# Editing a minibinder against CheD

A phenylalanine on a loop, next to a methionine, is the landmark of this site on CheD, a probable chemoreceptor glutamine deamidase from Pseudomonadaceae. Facing it is a helical minibinder of 76 residues. All structures and binding effects here are predicted by computation rather than measured in a laboratory.

Target: MARVVEYFLQPGDVVFGGRQMRLCTVLGSCVALVFWHPQRLLGGMCHYMLPRQRSQGVGNLNGRYAADALALLLECIHRAGARPEQFEVSLFGGADMFPGIKRCNGIGIGQQNVDAARSLIQAHGLQCRVYHVGGRGHRHLVFDVSTGRLQLNHVNSLLKVFEAPKSHA

Starting binder: NLSRAGRERAAELRRQMKHLAINHDQDVEALQLSYEEGGPGGLTEAEFRRNRRQLDADYRAQDDALKRQLDAVLAQ

Here is the predicted structure of the unmutated complex.
């Protein structure tokens, strides 16, 4: 009897693994990218806080930044003997948590994080399946690697469930 | 003794309070990092302090509202 292992991701965390895993997080202005391999039942999630590090860093990757978080996920995918294009990608978060503060071009931190994810997805030739970003209020996200199911609670909204596409085999 | 529906409602309210607190911590960290990164269009110290107070006030208001709902459930 397989036991579900639940991981709660903090900002900067990247978690990747197999079918027994359930990955959870809470997102305000932060963004989660979710990767799911429908045939091998592998999956991962990251939780980043800012689009990019201001200093062009040398050294260890820092998952608090969008590009580094994706790089860490891609490293996990390659170690598992898989290719990124084999995964379904989903994107969540990026709420406007600071409505009185606009940065460059009138775009807040949440939207900047969403834009960063979109650019990275495009630059790597990835296909985004599920997309639930922006608005106000935090999100609670649950990802079951065994099924590809995504469950989303966005404050003051009904629970949303995103099932894996049927007929994968 | 609470009914099953009451226990389930209390558990949901406790989950919401937990998630609210987690989100507040994250938003405080995000605001702090945005201020520290600086640069063109960066926050002034006054803007940072104002937004930090607003975040804390929003958290307290939402947390107080959830506490009142939870107290009402537990009083039944």
């Amino acid at each position: 009897m397989a036991r579900v292992v639940e991981y709660f991701l903090q900002p900067g965390d990247v978690v990747f693994g197999g079918r027994q895993m359930r990955l959870c997080t809470v997102l305000g202005s932060c963004v989660a990218l979710v990767f799911w391999h429908p045939q091998r039942l592998l999956g991962g999630m990251c939780h980043y806080m800012l689009p990019r590090q201001r200093s062009q860093g040398v050294g260890n990757l820092n998952g608090r930044y969008a590009a580094d978080a994706l790089a860490l996920l891609l490293e996990c995918i390659h170690r598992a003997g898989a290719r990124p294009e084999q995964f379904e990608v989903s994107l969540f978060g990026g709420a406007d948590m600071f409505p009185g503060i606009k940065r460059c071009n009138g775009i807040g931190i949440g939207q900047q994080n969403v834009d960063a994810a979109r650019s990275l997805i495009q630059a790597h030739g990835l296909q985004c399946r599920v997309y639930h970003v922006g608005g106000r209020g935090h999100r609670h996200l649950v990802f079951d690697v065994s099924t590809g199911r995504l469950q989303l609670n966005h404050v003051n909204s009904l629970l949303k469930v995103f099932e894996a596409p049927k007929s994968h085999a | 003794n609470l009914s099953r529906a009451g226990r389930e409602r209390a558990a949901e309210l406790r989950r919401q309070m937990k998630h609210l607190a987690i989100n507040h911590d994250q938003d405080v960290e995000a605001l702090q990092l945005s201020y520290e990164e600086g640069g063109p269009g960066g926050l002034t110290e006054a803007e940072f302090r104002r937004n930090r107070r607003q975040l804390d006030a929003d958290y307290r208001a939402q947390d107080d509202a959830l506490k009142r709902q939870l107290d009402a459930v537990l009083a039944q």

Each mutant is made from, and compared with, the current lead, which at first is the starting binder.

## E37W

Q: True or false: E37W strengthens predicted binding.

A: False; predicted binding gets weaker. On the binder's first helix, Glu37 hydrogen-bonds to the target's Tyr65 and Arg54 backbone. Tryptophan adds packing against target Leu50 and Pro51, which apparently cannot repay the loss of those side-chain bonds.

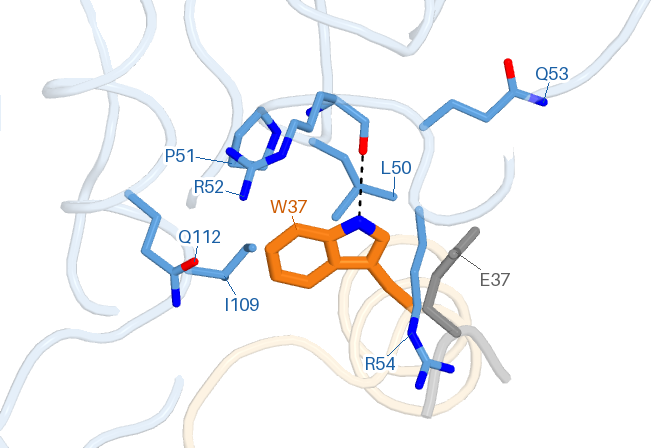
E37W, with the old side chain gray, the new one orange, and target residues including Leu50, Pro51 and Arg54 blue. The close-ups each come from a single predicted structure, whose polar contacts are dashed; the description keeps to bonds found in a majority of the models.

## D27L

Q: Is D27L predicted to strengthen or weaken binding?

A: It is predicted to weaken it greatly. Asp27, on the first helix, rests against the target's Met97 and landmark Phe98. Leucine might seem suited to these greasy neighbours, yet the mutant has no reliably modelled placement.

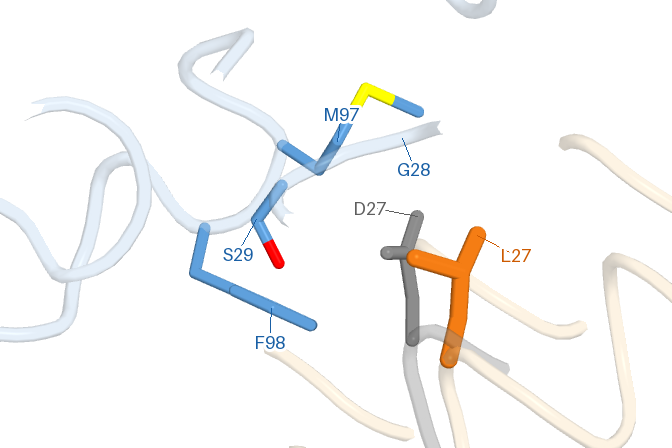
D27L beside target Gly28, Ser29, Met97 and Phe98.

## Q26G

Q: Is Q26G an upgrade?

A: No, a large predicted downgrade. Binder Gln26 lies against target Pro11 and hydrogen-bonds to the Val26 backbone. With glycine, no convincing complex emerges, plausibly because it removes those contacts and loosens the first helix.

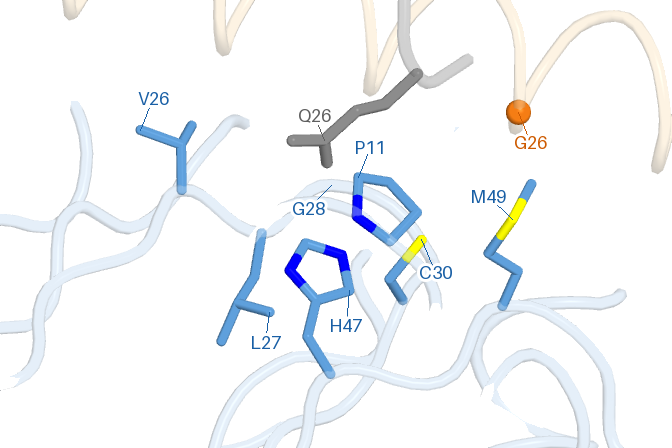
Q26G near target Pro11, Val26 and His47.

## D27I

Q: True or false: D27I strengthens predicted binding.

A: False; predicted binding gets much weaker. As with leucine, the docking becomes uncertain. This spot near target Gly28 and Ser29 may disfavor branched hydrophobic side chains.

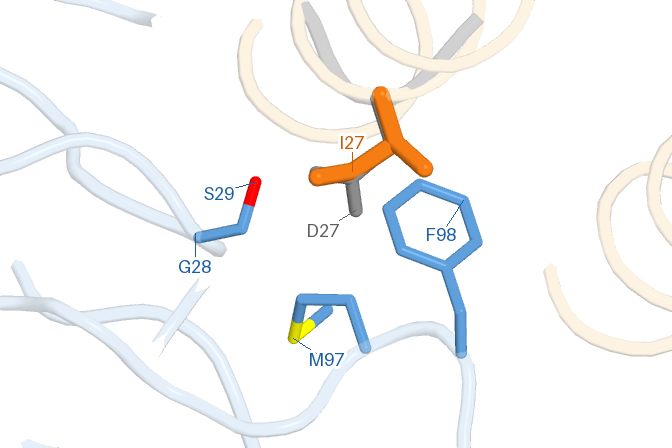
D27I laid onto the earlier design's pose, with target Gly28, Ser29, Met97 and Phe98.

## S34D

Q: Is S34D predicted to strengthen or weaken binding?

A: It is predicted to weaken it sharply. Ser34, on the first helix, only grazes target Leu50 and Ile109. Aspartate forms salt bridges with target Arg54 and Arg103, but placing a charge beside hydrophobic residues probably costs more than they return.

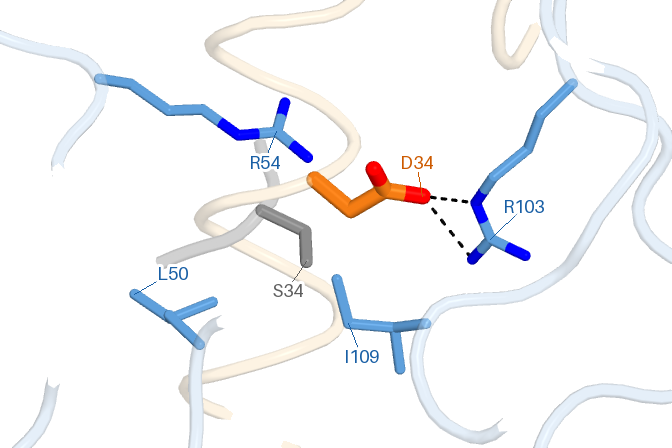
S34D among target Leu50, Arg54, Arg103 and Ile109.

## S34I

Q: Is S34I an upgrade?

A: Yes, a predicted upgrade. Isoleucine settles against target Leu50 and Ile109, which serine scarcely reaches. Covering this greasy patch seems to outweigh a lost hydrogen bond from binder Glu37 to the target's Arg54 backbone. S34I joins the current lead.

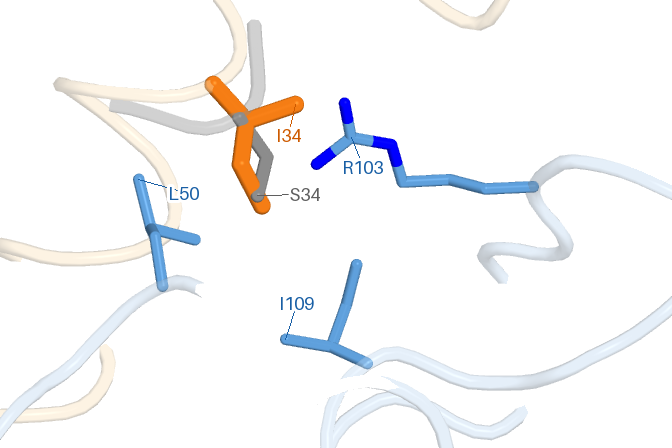
S34I with target Leu50, Arg103 and Ile109.

## H19Q+N23H+E37T

Q: True or false: H19Q+N23H+E37T strengthens predicted binding.

A: False; predicted binding falls steeply. On the first helix, Gln19 and His23 both hydrogen-bond to target His140. However, His19's packing against target Val26 disappears, as do the bonds from Asn23 to the target's Gly28 backbone and from Glu37 to its Tyr65. No single edit can be blamed.

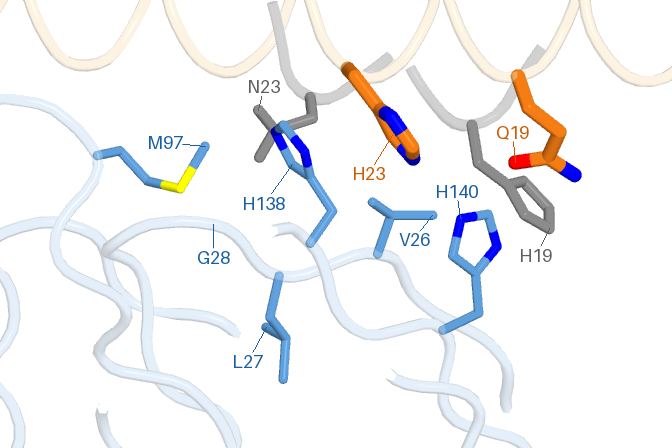
N23H and H19Q near target Val26, Gly28, His138 and His140.

## L20H

Q: Is L20H predicted to strengthen or weaken binding?

A: It is predicted to weaken it. Leu20, on the first helix, leans on target His138. The more polar histidine hardly meets that ring, suggesting that the lost packing matters.

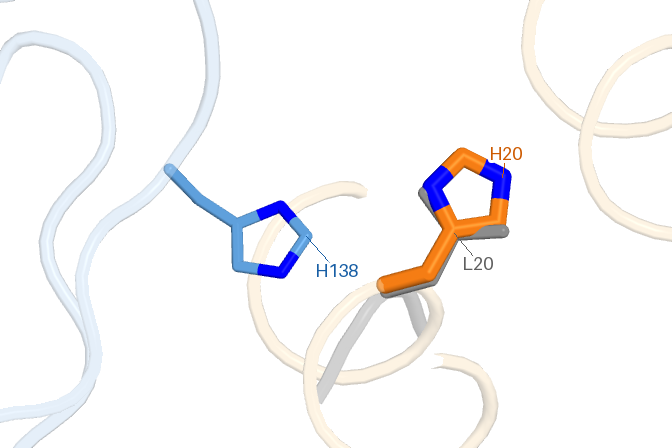
L20H beside target His138.

## I34L

Q: Is I34L an upgrade?

A: No, more of a predicted sidegrade. Leucine covers target Leu50 and Ile109 as isoleucine does, so either shape seems adequate. The current lead keeps Ile34.

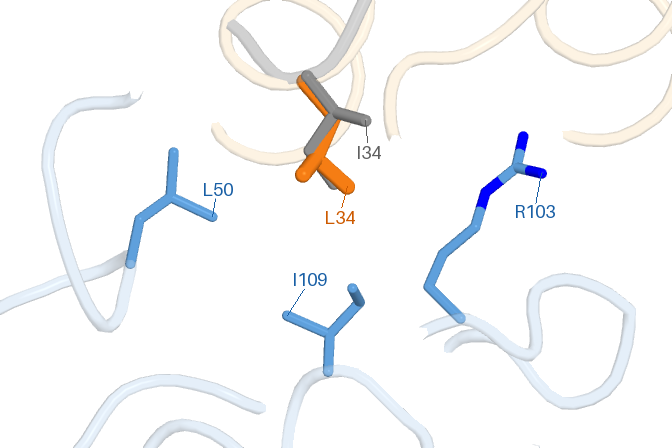
I34L with target Leu50, Arg103 and Ile109.

## L33Y

Q: True or false: L33Y strengthens predicted binding.

A: False; predicted binding gets weaker. Leu33, on the first helix, touches target Leu50, while tyrosine also reaches Pro51, Arg54 and Ile109. Its bulk may shift the helix, since binder Asn23, Asp27 and Ile34 each lose a contact, despite gains elsewhere.

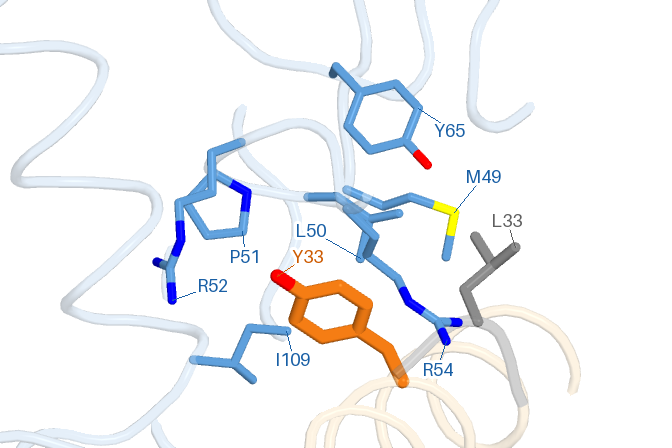
L33Y among target Leu50, Pro51, Arg54 and Ile109.

## L33F+I34L+E37G

Q: Is L33F+I34L+E37G predicted to strengthen or weaken binding?

A: It is predicted to weaken it. Binder Phe33 adds contact with target Met49 and Arg64, but glycine gives up the hydrogen bond to Tyr65. Binder Leu34, harmless alone, now slips off target Leu50. These losses probably exceed the gain.

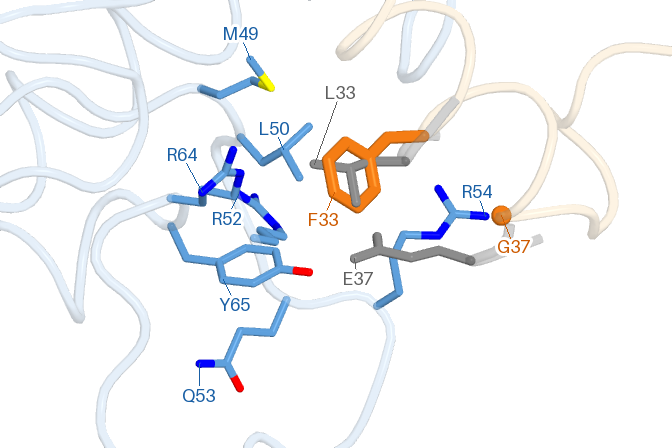
L33F and E37G near target Met49, Leu50, Arg64 and Tyr65.

## D25R+Q26L+N51F

Q: Is D25R+Q26L+N51F an upgrade?

A: No, a large predicted downgrade. Binder position 25 makes no lasting contact either way, and Phe51, on the second helix, adds target Gly100 to the existing Ile101 contact. Binder Leu26 touches target Val26 but cannot hydrogen-bond to its backbone. That may contribute, though the contacts leave the cause unsettled.

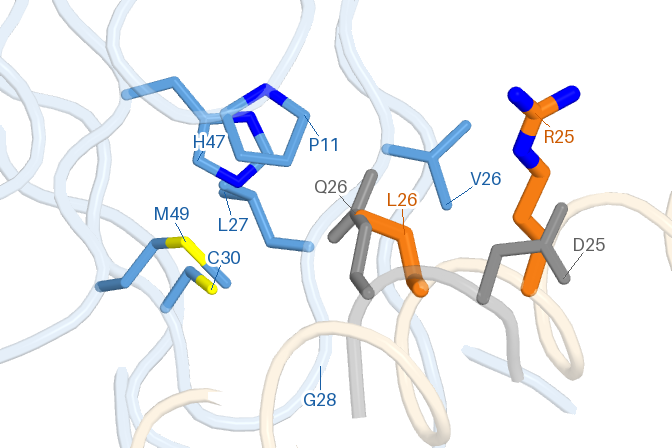
Q26L and D25R with target Pro11, Val26 and His47.

## A30R+L33E+E37Q

Q: True or false: A30R+L33E+E37Q strengthens predicted binding.

A: False; predicted binding gets far weaker, with no dependable bound arrangement. Binder Ala30 and Leu33 ordinarily meet target Phe98 and Leu50. Charges likely suit that hydrophobic surface poorly, although the three edits cannot be separated.

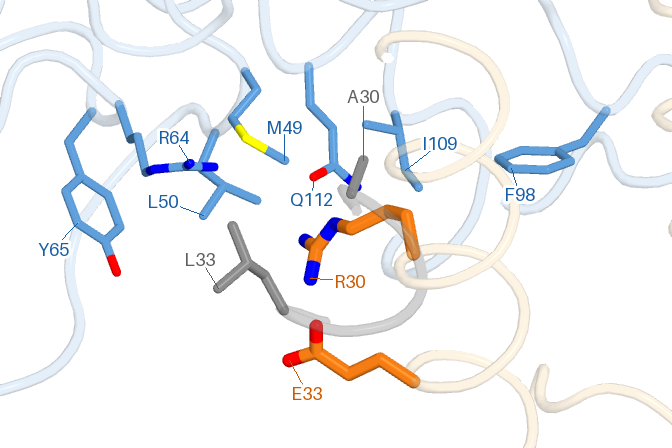
A30R and L33E near target Met49, Leu50 and Phe98.

## H19Y+I22R+L43M

Q: Is H19Y+I22R+L43M predicted to strengthen or weaken binding?

A: It is predicted to weaken it greatly. Binder Tyr19 gains a hydrogen bond to target His140. However, arginine loses Ile22's contact with target Val26, keeping only Phe8, and Met43 in the binder's loop drifts from target Ile101. Poorer hydrophobic packing is a plausible cause.

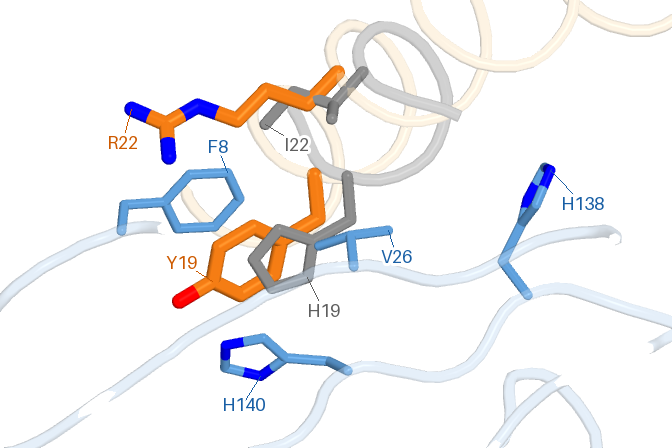
H19Y and I22R beside target Phe8, Val26 and His140.

## N23F+Q26Y+A30Q

Q: Is N23F+Q26Y+A30Q an upgrade?

A: No, a predicted sidegrade. Binder Tyr26 and Gln30 pack more broadly and hydrogen-bond to the target backbone at Leu9 and Met49. Meanwhile, the bonds to target Gly28 and Val26 vanish, and binder Asp27 leaves target Met97 and Phe98. Gains and losses appear to cancel.

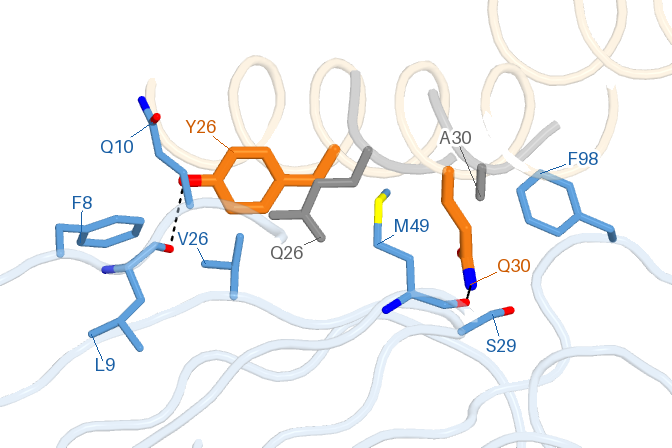
Q26Y and A30Q among target Phe8, Leu9, Met49 and Phe98.

## H19K+N23A+Q26Y

Q: True or false: H19K+N23A+Q26Y strengthens predicted binding.

A: False; predicted binding gets weaker. Binder Lys19 adds a hydrogen bond to target His140, and the tyrosine meets target Gln10, Pro11 and His47. The backbone bonds to Gly28 and Val26 are lost again, perhaps with too little compensation this time.

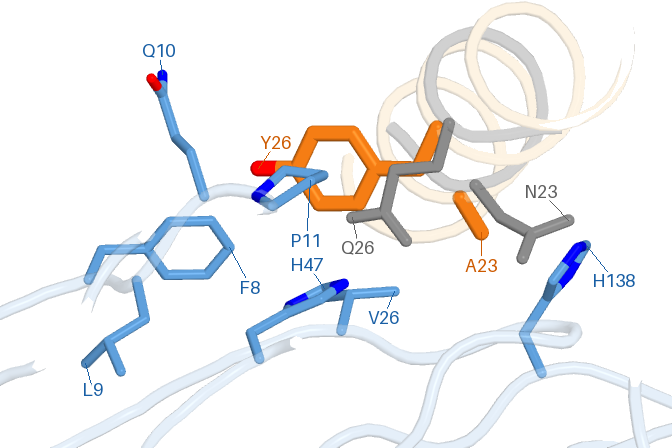
Q26Y and N23A near target Gln10, Pro11, His47 and His138.

## A30L

Q: Is A30L predicted to strengthen or weaken binding?

A: It is predicted to strengthen it. From the first helix, alanine reaches only target Phe98, whereas leucine also spans Met49 and Leu50. Filling this hydrophobic space apparently outweighs losing binder Asn23's bond to target Gly28. A30L joins S34I in the current lead.

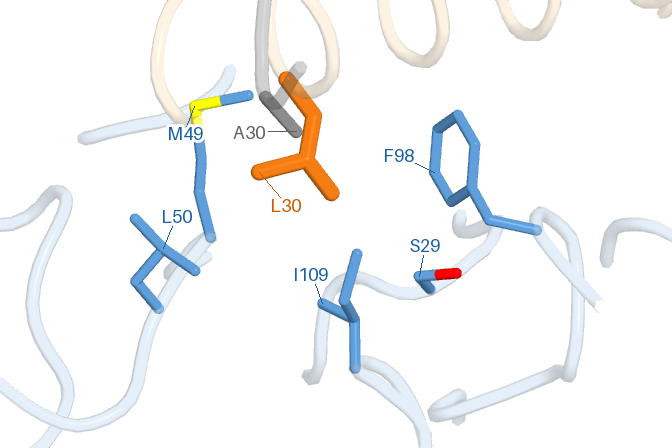
A30L among target Met49, Leu50 and Phe98.

## Q26F+D27S+L55F

Q: Is Q26F+D27S+L55F an upgrade?

A: Yes, a predicted upgrade. Binder Phe26 trades a hydrogen bond for broad packing against target Phe8, Gln10, Pro11, Val26 and His47. Binder Ser27 keeps target Phe98 but releases Met97, while Phe55, on the second helix, now covers both. Binder Asn23 regains its bond to target Gly28, though Leu30 leaves target Phe98. The edits share the credit and are all kept.

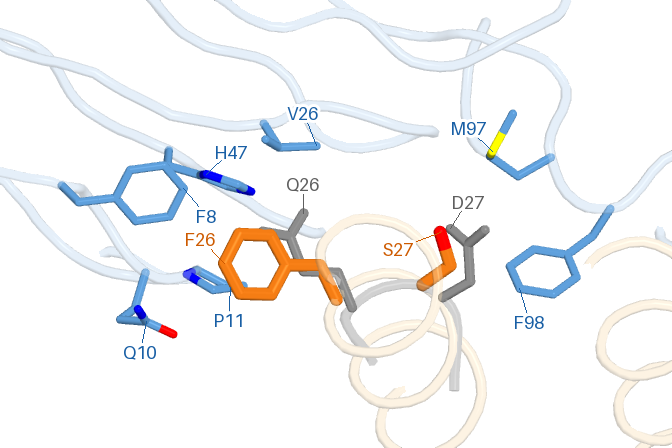
Q26F and D27S with target Phe8, Pro11, His47, Met97 and Phe98.

## What CheD wants from a binder

The best design overall carries Q26F+D27S+A30L+S34I+L55F and is predicted to bind far better than the start, with a confidently modelled interface.

Final binder: NLSRAGRERAAELRRQMKHLAINHDFSVELLQLIYEEGGPGGLTEAEFRRNRRQFDADYRAQDDALKRQLDAVLAQ

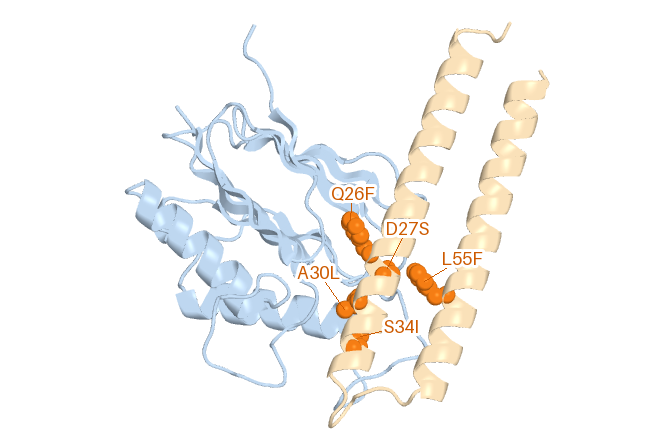
The whole final complex, with the target pale blue, the binder pale orange, and side chains that differ from the start as orange spheres.

The predictions favor a first helix with a hydrophobic face: leucine at binder positions 30 and 33, and isoleucine or leucine at 34, over the target's Met49, Leu50 and Ile109. As a set, they also favor phenylalanines at binder positions 26 and 55 with a small, polar serine at 27.

Around this core, they favor keeping binder Leu20 against target His138 and binder Glu37 bonded to target Tyr65. Support for retaining the binder's His19, Ile22, Asn23 and Leu43 is less direct, coming only from combined edits.

They disfavor glycine at binder position 26, leucine or isoleucine at 27, tyrosine at 33, aspartate at 34, tryptophan at 37, and probably charges at 30 and 33. Extra contacts alone do not ensure better predicted binding: each side chain should match the chemistry of its patch and leave room for its neighbours.